Changing a minibinder against a Pseudomonas helix-turn-helix transcriptional regulator

The target, a Pseudomonas helix-turn-helix transcriptional regulator or a domain of it: MKRVAYASVDLRRVAPDAPLQRLRAVPASAPQTLAIEDDLLLLRLDASHSGTGVQRTCELLGGPLLCLTFLEQGHVQYADRKGRCWRFEAGQSIAQLLHAPQQASRFRFGRGACGLHLLVGERTLRRYLGDQQAWRLLNCQGEAPLLQHATSRDACSHVQALATRLAQGQCAPLDTHLHVLNLLSHPLRQLAVSSQATPLLPAAQVKRLEQARQLLHDELDQPLTVALLCRRVGLSAAKLKQGFHALFDTTPYRMLLELRMRRALVLLQEGCQVAQVAYRVGYSHPSNFSAAFSGYFGFAPKEVGKRGAVPT

The starting minibinder, 64 residues long: MIRFPTLSLENYPSEEAFIAELKRLIRESIRDGDDIITFEVNEDDLPIVEKAVEQYDEEERRKQ

Predicted structure:
């Protein structure tokens, strides 16, 4: 088994001809990172290598993460894809959603910055928020911080206890887990409250609604009806329609239409004949397909390829 | 900005090729305006990473 390590080089020169400053190399198994659960990780925030653990965690879990940052000293800046910047100061707690590993590289740590990251995956979020609220949180768009506020006195004590134990390699599992749960409680409660306007759906209903969405995706070329979807997933038509509105902000018909139209555009751009495309996306009459396509995109299927790239 | 490349010596034909890639990444990161580059490597490769940075520094000093 090969052990991984991190070697950091500070590229910001103190003087024009000074050698590059080497930051201390840290083994990946050092007490800078601790897995509480498979998808719940505690990382030390340190200017020398802070983004490495976050990026690796995003890569390993393969999905979005809730990243809680508890900054004790210094400052951290974050820039989104659009160039908007946020500055995080010592004594603040920040909650961000990380959709991709590349977001870790957009943190800029001031010299002397330190604190903790707590990275929370989907399974842990589902455990503490329930399936519906976890899904809503993880599907939020944008890179702006979800929370940014002063760290409470209670949270500060847990941050300090974890940082000390992690730095000294003294991480008893029970005590560590208790401190982590205390740090999770306020942010998760606040994030749950922000979605108060929509009634929660039962967990079994959420599962069946996800199955219905997958069925639309996988069988878009089939003659799917609301009645068929209901039979396949075990929901009434009312619950299916209400659930699609609540979870996906659309209807089953509109979702199917969108899936079919997007697939049709790809096939037309690949040079497939209009009648063949119609059949391949589930229309039995090419004229009905052409009408739907034109209504959806604003131009006829035969015009694809003559327009070039379609704007977002 | 912090760049986080992952490399392993075993994927290169020689230590010299590995060092050359490490130096190329440093040059690229400086050109792109990164503040820090963090190499994720096997622990056994750490001395070679240090050698690459030393070579980079020596080469840059000689250009002056």
């Amino acid at each position: 088994m090969k052990r991984v390590a991190y070697a950091s080089v500070d590229l910001r020169r103190v003087a024009p001809d000074a050698p590059l400053q080497r930051l201390r190399a840290v083994p990946a198994s050092a007490p800078q990172t601790l897995a509480i659960e498979d998808d719940l990780l505690l990382l030390r925030l340190d200017a020398s290598h802070s983004g490495t653990g976050v990026q690796r965690t995003c890569e390993l879990l393969g999905g979005p993460l809730l990243c809680l940052t508890f900054l004790e000293q210094g400052h951290v800046q974050y820039a989104d894809r659009k160039g908007r910047c946020w500055r995080f100061e010592a004594g603040q707690s920040i909650a961000q959603l990380l959709h991709a590993p590349q977001q870790a590289s957009r943190f800029r740590f001031g010299r002397g910055a330190c604190g903790l990251h707590l990275l929370v995956g989907e399974r842990t979020l589902r455990r503490y928020l329930g399936d519906q609220q976890a899904w809503r949180l993880l599907n939020c768009q944008g890179e702006a911080p979800l929370l940014q506020h002063a760290t409470s006195r209670d949270a500060c004590s847990h941050v300090q206890a974890l940082a000390t134990r992690l730095a000294q390699g003294q991480c008893a599992p029970l005590d560590t887990h208790l401190h982590v749960l205390n740090l999770l409680s306020h942010p998760l409660r606040q994030l749950a409250v922000s979605s108060q306007a929509t009634p929660l759906l039962p967990a079994a209903q959420v599962k069946r609604l996800e199955q219905a969405r997958q069925l639309l995706h996988d069988e878009l070329d089939q003659p799917l009806t609301v009645a068929l979807l209901c039979r396949r997933v075990g929901l009434s038509a009312a619950k299916l329609k209400q659930g699609f509105h609540a979870l996906f902000d659309t209807t089953p018909y509109r979702m199917l239409l969108e899936l079919r139209m997007r697939r049709a555009l790809v096939l037309l751009q690949e040079g497939c004949q209009v009648a063949q495309v119609a059949y391949r996306v589930g229309y039995s009459h090419p004229s009905n397909f052409s009408a739907a396509f034109s209504g959806y995109f604003g131009f006829a299927p035969k015009e694809v390829g003559k327009r070039g790239a379609v704007p977002t | 900005m912090i760049r986080f490349p992952t490399l392993s010596l075993e994927n290169y034909p020689s230590e010299e090729a590995f060092i050359a890639e490490l130096k190329r990444l440093i040059r690229e990161s400086i050109r792109d305006g990164d503040d820090i580059i963090t190499f994720e490597v096997n622990e056994d490769d750490l001395p070679i990473v240090e050698k690459a940075v030393e070579q980079y520094d020596e080469e840059e000093r000689r250009k002056q």

The binder's second strand pairs with a target strand, with backbone hydrogen bonds from binder I37, F39 and V41 to target V9, A7 and A5. Its second helix lies against target P19, L20 and R22, while its first strand reaches target G51, T52, S105 and F109.

All structures and outcomes here come from computed predictions, judged at the interface, and none is measured. Each mutant is built on and compared with the reference, the best design so far, which is initially the starting sequence.

1. What does D57→E do in the binder's second helix? It comes out level in the prediction, and the reference stays. Like aspartate, glutamate rests against target P19, hydrogen-bonds to the backbone of L20 and forms a salt bridge with R22. A few packing contacts disappear elsewhere, but this site seems to accept either acid.

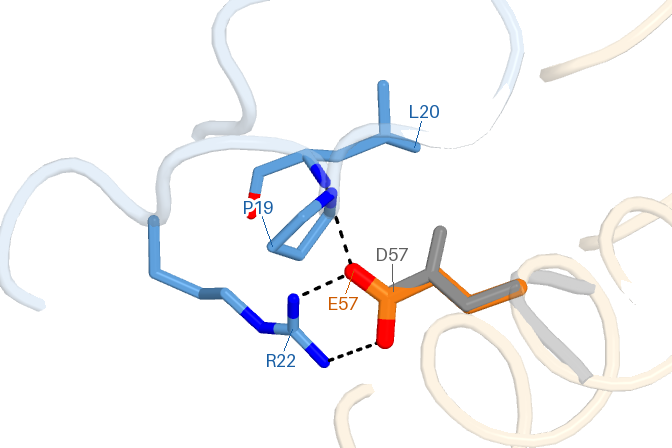
D57→E beside target P19, L20 and R22, with the old side chain gray, the new one orange and target residues blue. The close-ups each come from a single predicted structure, whose polar contacts are dashed; the discussion ignores those that don't recur across predictions.

2. How does F4→Q fare in the first strand? The modelled interaction is about as strong as before, and the change is not kept. Phenylalanine lies against target G51, T52 and S105, whereas glutamine finds no lasting partner. The ring's packing appears dispensable in this pose.

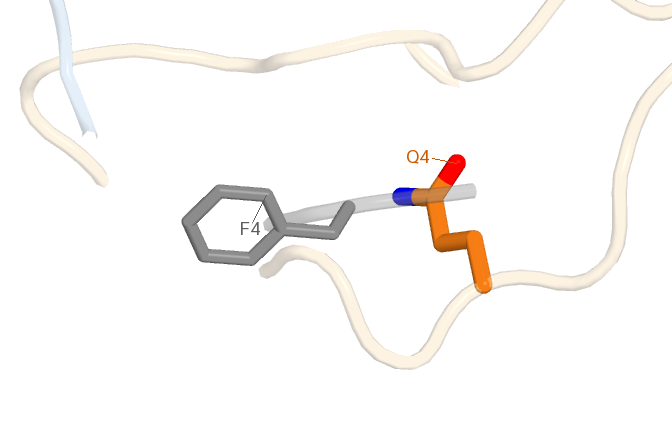
F4→Q, with no target residue near enough to be drawn.

3. What follows from T38→G in the second strand? The mutant underperforms in silico and is dropped. Threonine touches target Y6 and S8 and hydrogen-bonds to S8; with glycine, the binder cannot be placed reliably. Glycine removes the side chain and makes the backbone more flexible, which may unsettle the strand pairing.

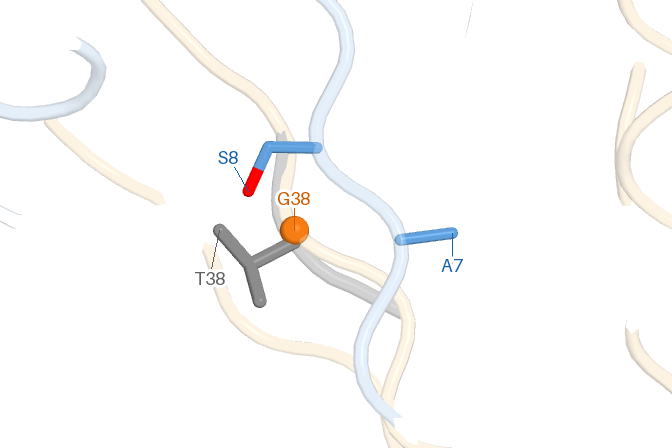
T38→G beside target A7 and S8.

4. What if two acids trade lengths, in D35→E/E54→D? The prediction is essentially unchanged, so neither is kept. Binder position 35 retains its backbone bond to target L11 and its contact with R12, but loses its salt bridge to R108. Binder D54 gains one with target R22, which E54 only grazes.

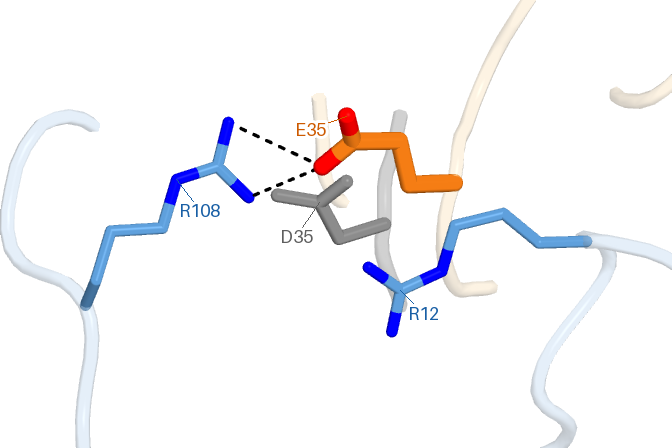
D35→E with target R12 and R108.

5. Where does D57→Y/Q64→N land? It comes out behind in the prediction and is set aside. No dependable pose emerges. Tyrosine cannot reproduce the aspartate's salt bridge to target R22, while binder Q64 only skims target P16 in the reference. Position 57 is therefore the likelier cause, though the pair does not isolate it.

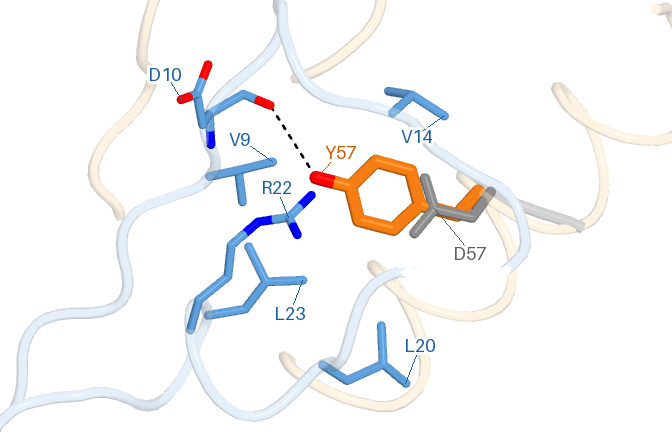
D57→Y among target V9, V14, L20, R22 and L23.

6. What comes of F4→D/E40→G? The mutant ties with the reference in silico and does not replace it. Binder D4 loses the ring's contacts, and G40 gives up packing against target V4 and Y6 and a salt bridge to R56. The binder also shifts. These contacts do not explain why so much loss costs so little.

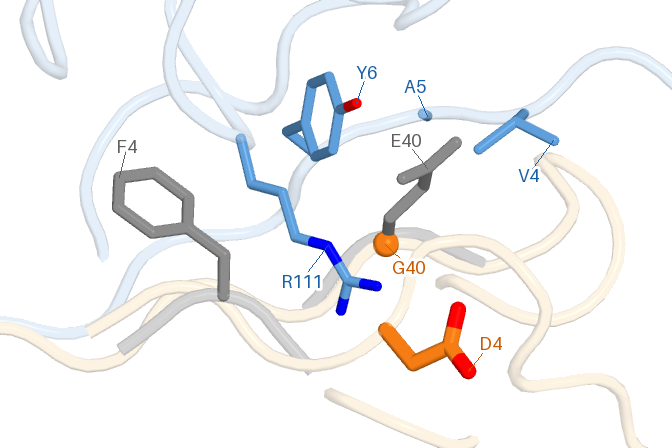
F4→D/E40→G with target V4, A5, Y6 and R111.

7. How about I36→R/D57→E? It is expected to make little difference, and the reference stands. Binder position 36 exchanges target L23 for S8 and brings a positive charge near target R12, without an evident net penalty. Binder E57 still bonds to the backbone of target L20, although this time it lacks the R22 salt bridge.

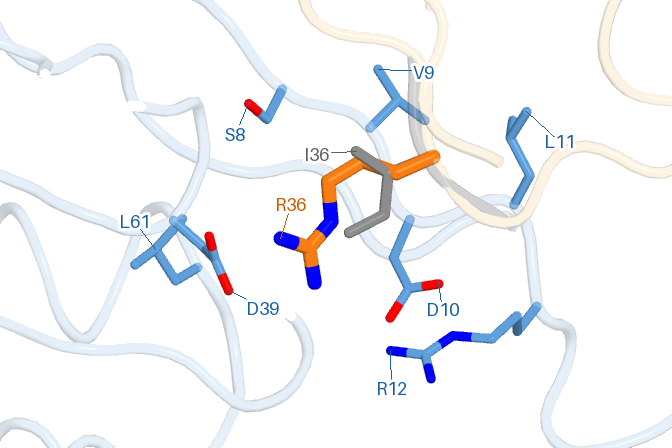
I36→R near target S8, D10, L11 and R12.

8. What happens with I37→S in the second strand? The modelled interaction gets weaker, so isoleucine stays. It pairs with the backbone of target V9 and nestles against V9 and L11, whereas the serine mutant's placement is uncertain. Serine could make the same backbone bond, which suggests that the missing ingredient is a branched, hydrophobic side chain.

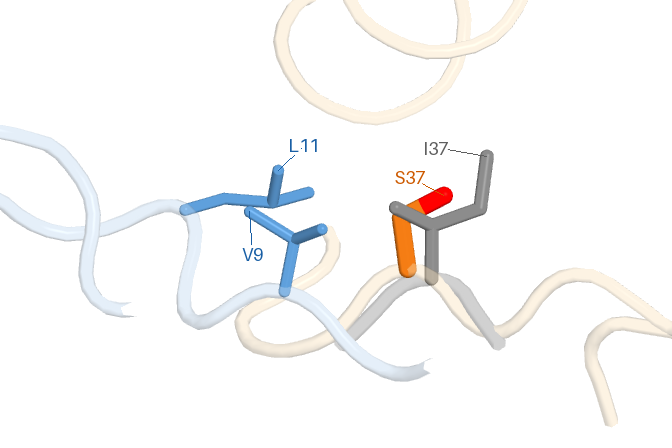
I37→S beside target V9 and L11.

9. What does D35→E do alone? It draws level in the prediction and is not adopted. Again the backbone bond to target L11 and the contact with R12 survive while the R108 salt bridge goes. With no second change to compensate, we can infer that this bridge contributes little here.

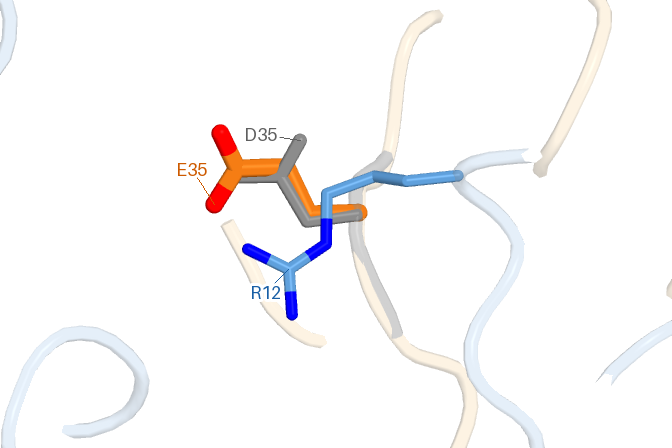
D35→E beside target R12.

10. And E60→Q, late in the second helix? The modelled interaction holds steady, as does the reference. Both side chains merely brush target R13, so removing the charge probably disturbs little. Elsewhere, binder Q64 meets target D17 and binder F4 leaves target S105.

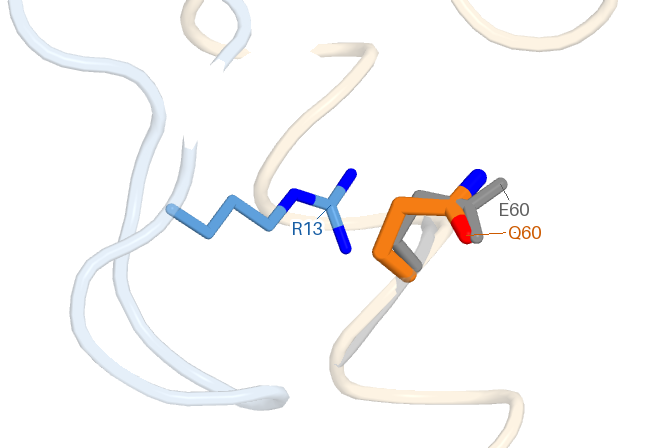
E60→Q near target R13.

11. What is the effect of T38→E/N42→Y, both in the second strand? This mutant outperforms the reference by a wide margin in silico and takes its place. Binder E38 keeps the hydrogen bond to target S8, though not threonine's packing. Binder Y42 covers target V4 as well as K2, plausibly because its ring offers more surface than asparagine. The pose shifts too: binder M1, I2 and R3 gain contacts with target R111, R108 and Y6, respectively. Neither change is tested alone, so the credit belongs to the pair.

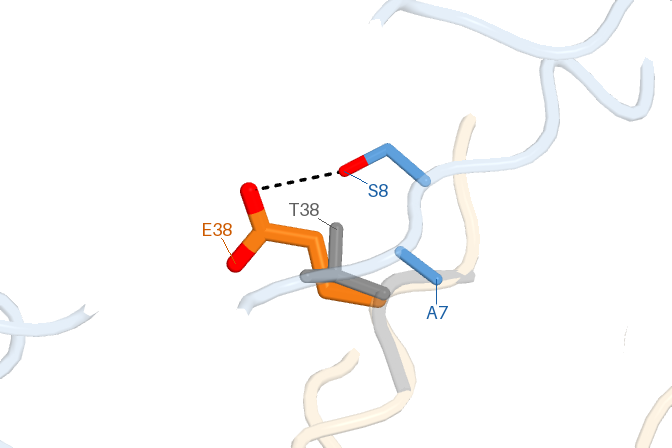
T38→E beside target A7 and S8.

12. How does this new reference respond to E40→M/D57→F? The modelled interaction gets much weaker, and both changes are discarded. In the reference, binder E40 now hydrogen-bonds to target S50 and the G51 backbone, while binder D57 forms salt bridges with target R13 and R22 and bonds to the L20 backbone. The mutant adopts a different pose, with methionine against target V4, Y6 and L60 and phenylalanine against L11 and R22. That packing apparently cannot replace the lost polar contacts.

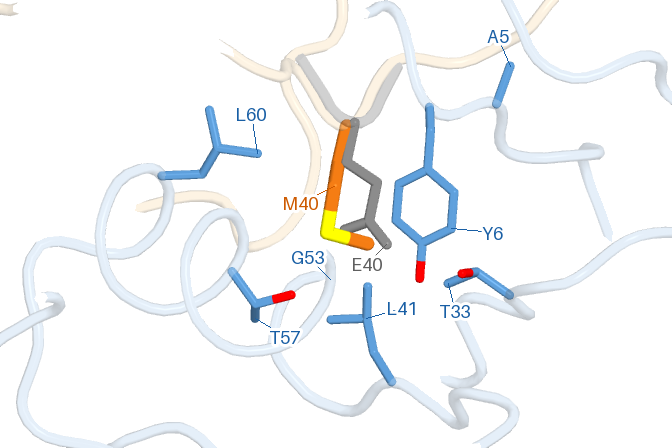
E40→M among target A5, Y6, L41 and L60.

13. What should we expect from E28→Q/E54→W? It comes out far behind in the prediction and is not kept. In the binder's first helix, Q28 loses the salt bridge to target R108. Tryptophan, like the glutamate before it, hardly reaches target R22, and binder T6 loses contact with target G51 and Q55. The missing charge is a plausible cause, but the bulky ring may share the blame.

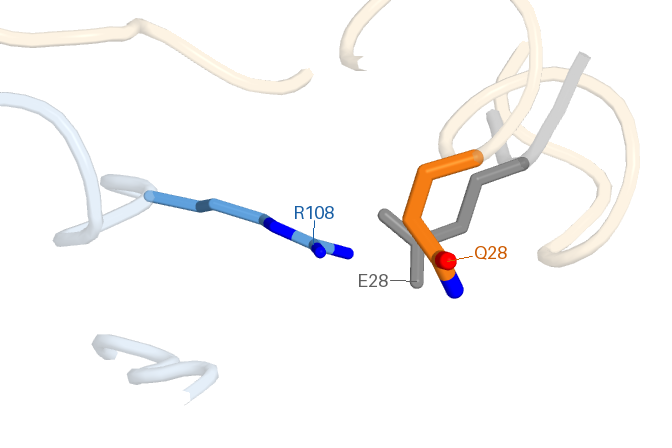
E28→Q beside target R108.

14. What about E40→M by itself? It is expected to hurt greatly, so glutamate remains. The mutant has no trustworthy pose, and methionine cannot supply glutamate's hydrogen bonds to target S50 and G51. Yet glycine is tolerated here in mutant 6. Perhaps the polar contacts matter more in the newer pose, or a long nonpolar side chain is more disruptive than none.

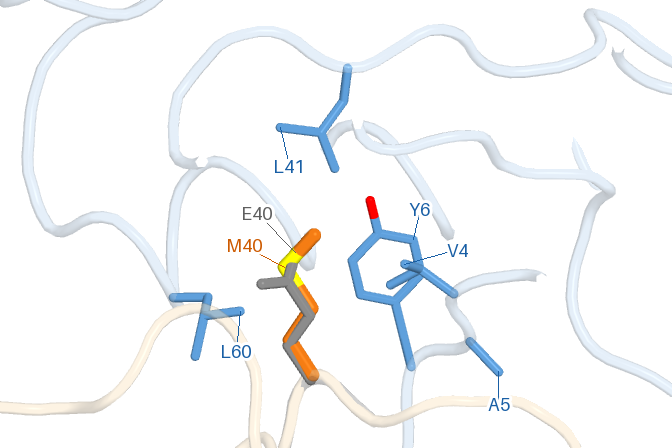
E40→M with target V4, A5, Y6, L41 and L60.

15. Which way does F4→H/D57→F go? It underperforms heavily in silico and is dropped. Binder F4 leans on target R108 in the reference, while histidine has no steady partner. Binder F57 trades the acid's polar contacts for target V9 and V14 in a different pose. Every mutant with an aromatic residue at 57 has fallen behind, which points to that position, although each carries a second change.

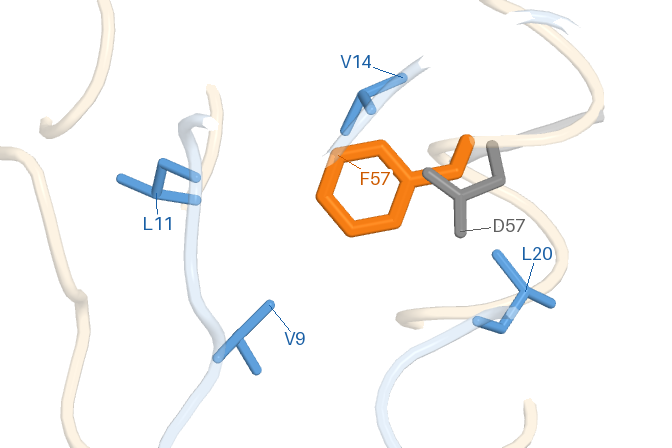
D57→F among target V9, L11, V14 and L20.

16. What does P5→V do in the first strand? It comes out ahead in the prediction and becomes the reference. Proline sits against target F107 and F109, whereas valine meets S105. As the pose shifts, binder M1 leaves target R111 for H75, Q77 and R108, and binder I2 and R3 lose the contacts gained in mutant 11. Valine suits strands and restores a backbone NH, so it may let this segment settle more comfortably.

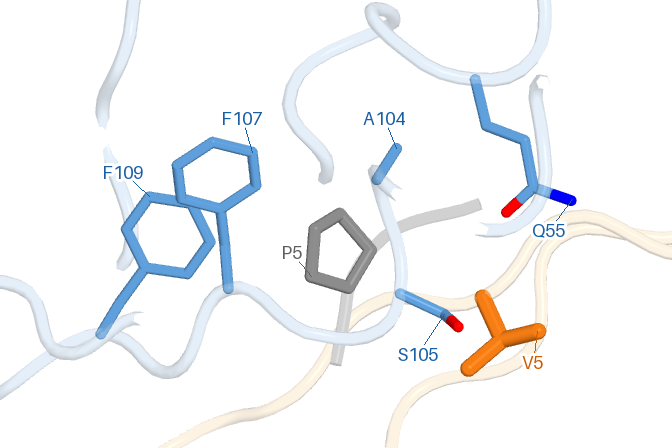
P5→V with target Q55, A104, S105, F107 and F109.

The best design overall carries P5→V/T38→E/N42→Y, has a confidently predicted interface and far outperforms the start in silico: MIRFVTLSLENYPSEEAFIAELKRLIRESIRDGDDIIEFEVYEDDLPIVEKAVEQYDEEERRKQ

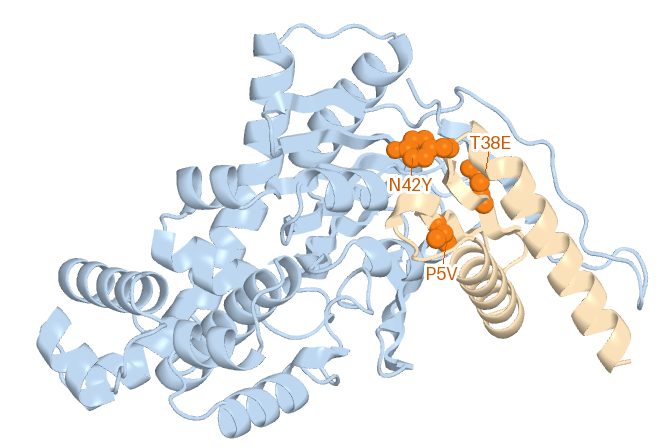
The final complex, with the target pale blue, the binder pale orange and the side chains of P5→V/T38→E/N42→Y as orange spheres.

So what does this target want from a binder? The predictions favor backbone pairing with target V9, A7 and A5 through binder positions 37, 39 and 41. Along that binder strand they favor a hydrophobic residue at 37, a side chain at 38 that can hydrogen-bond to target S8, and glutamate over methionine at 40. Glutamate at 38 together with tyrosine at 42 gives the large predicted gain, and valine in place of proline at 5 adds to it.

In the binder's helices, the predictions favor an acid at 57, facing target L20 and R22, and more tentatively one at 28, though both inferences rest on paired changes. Binder positions 4, 35, 36 and 60 tolerate the changes tried on the starting design. The predictions argue against glycine at 38, serine at 37, methionine at 40 and probably aromatic rings at 57.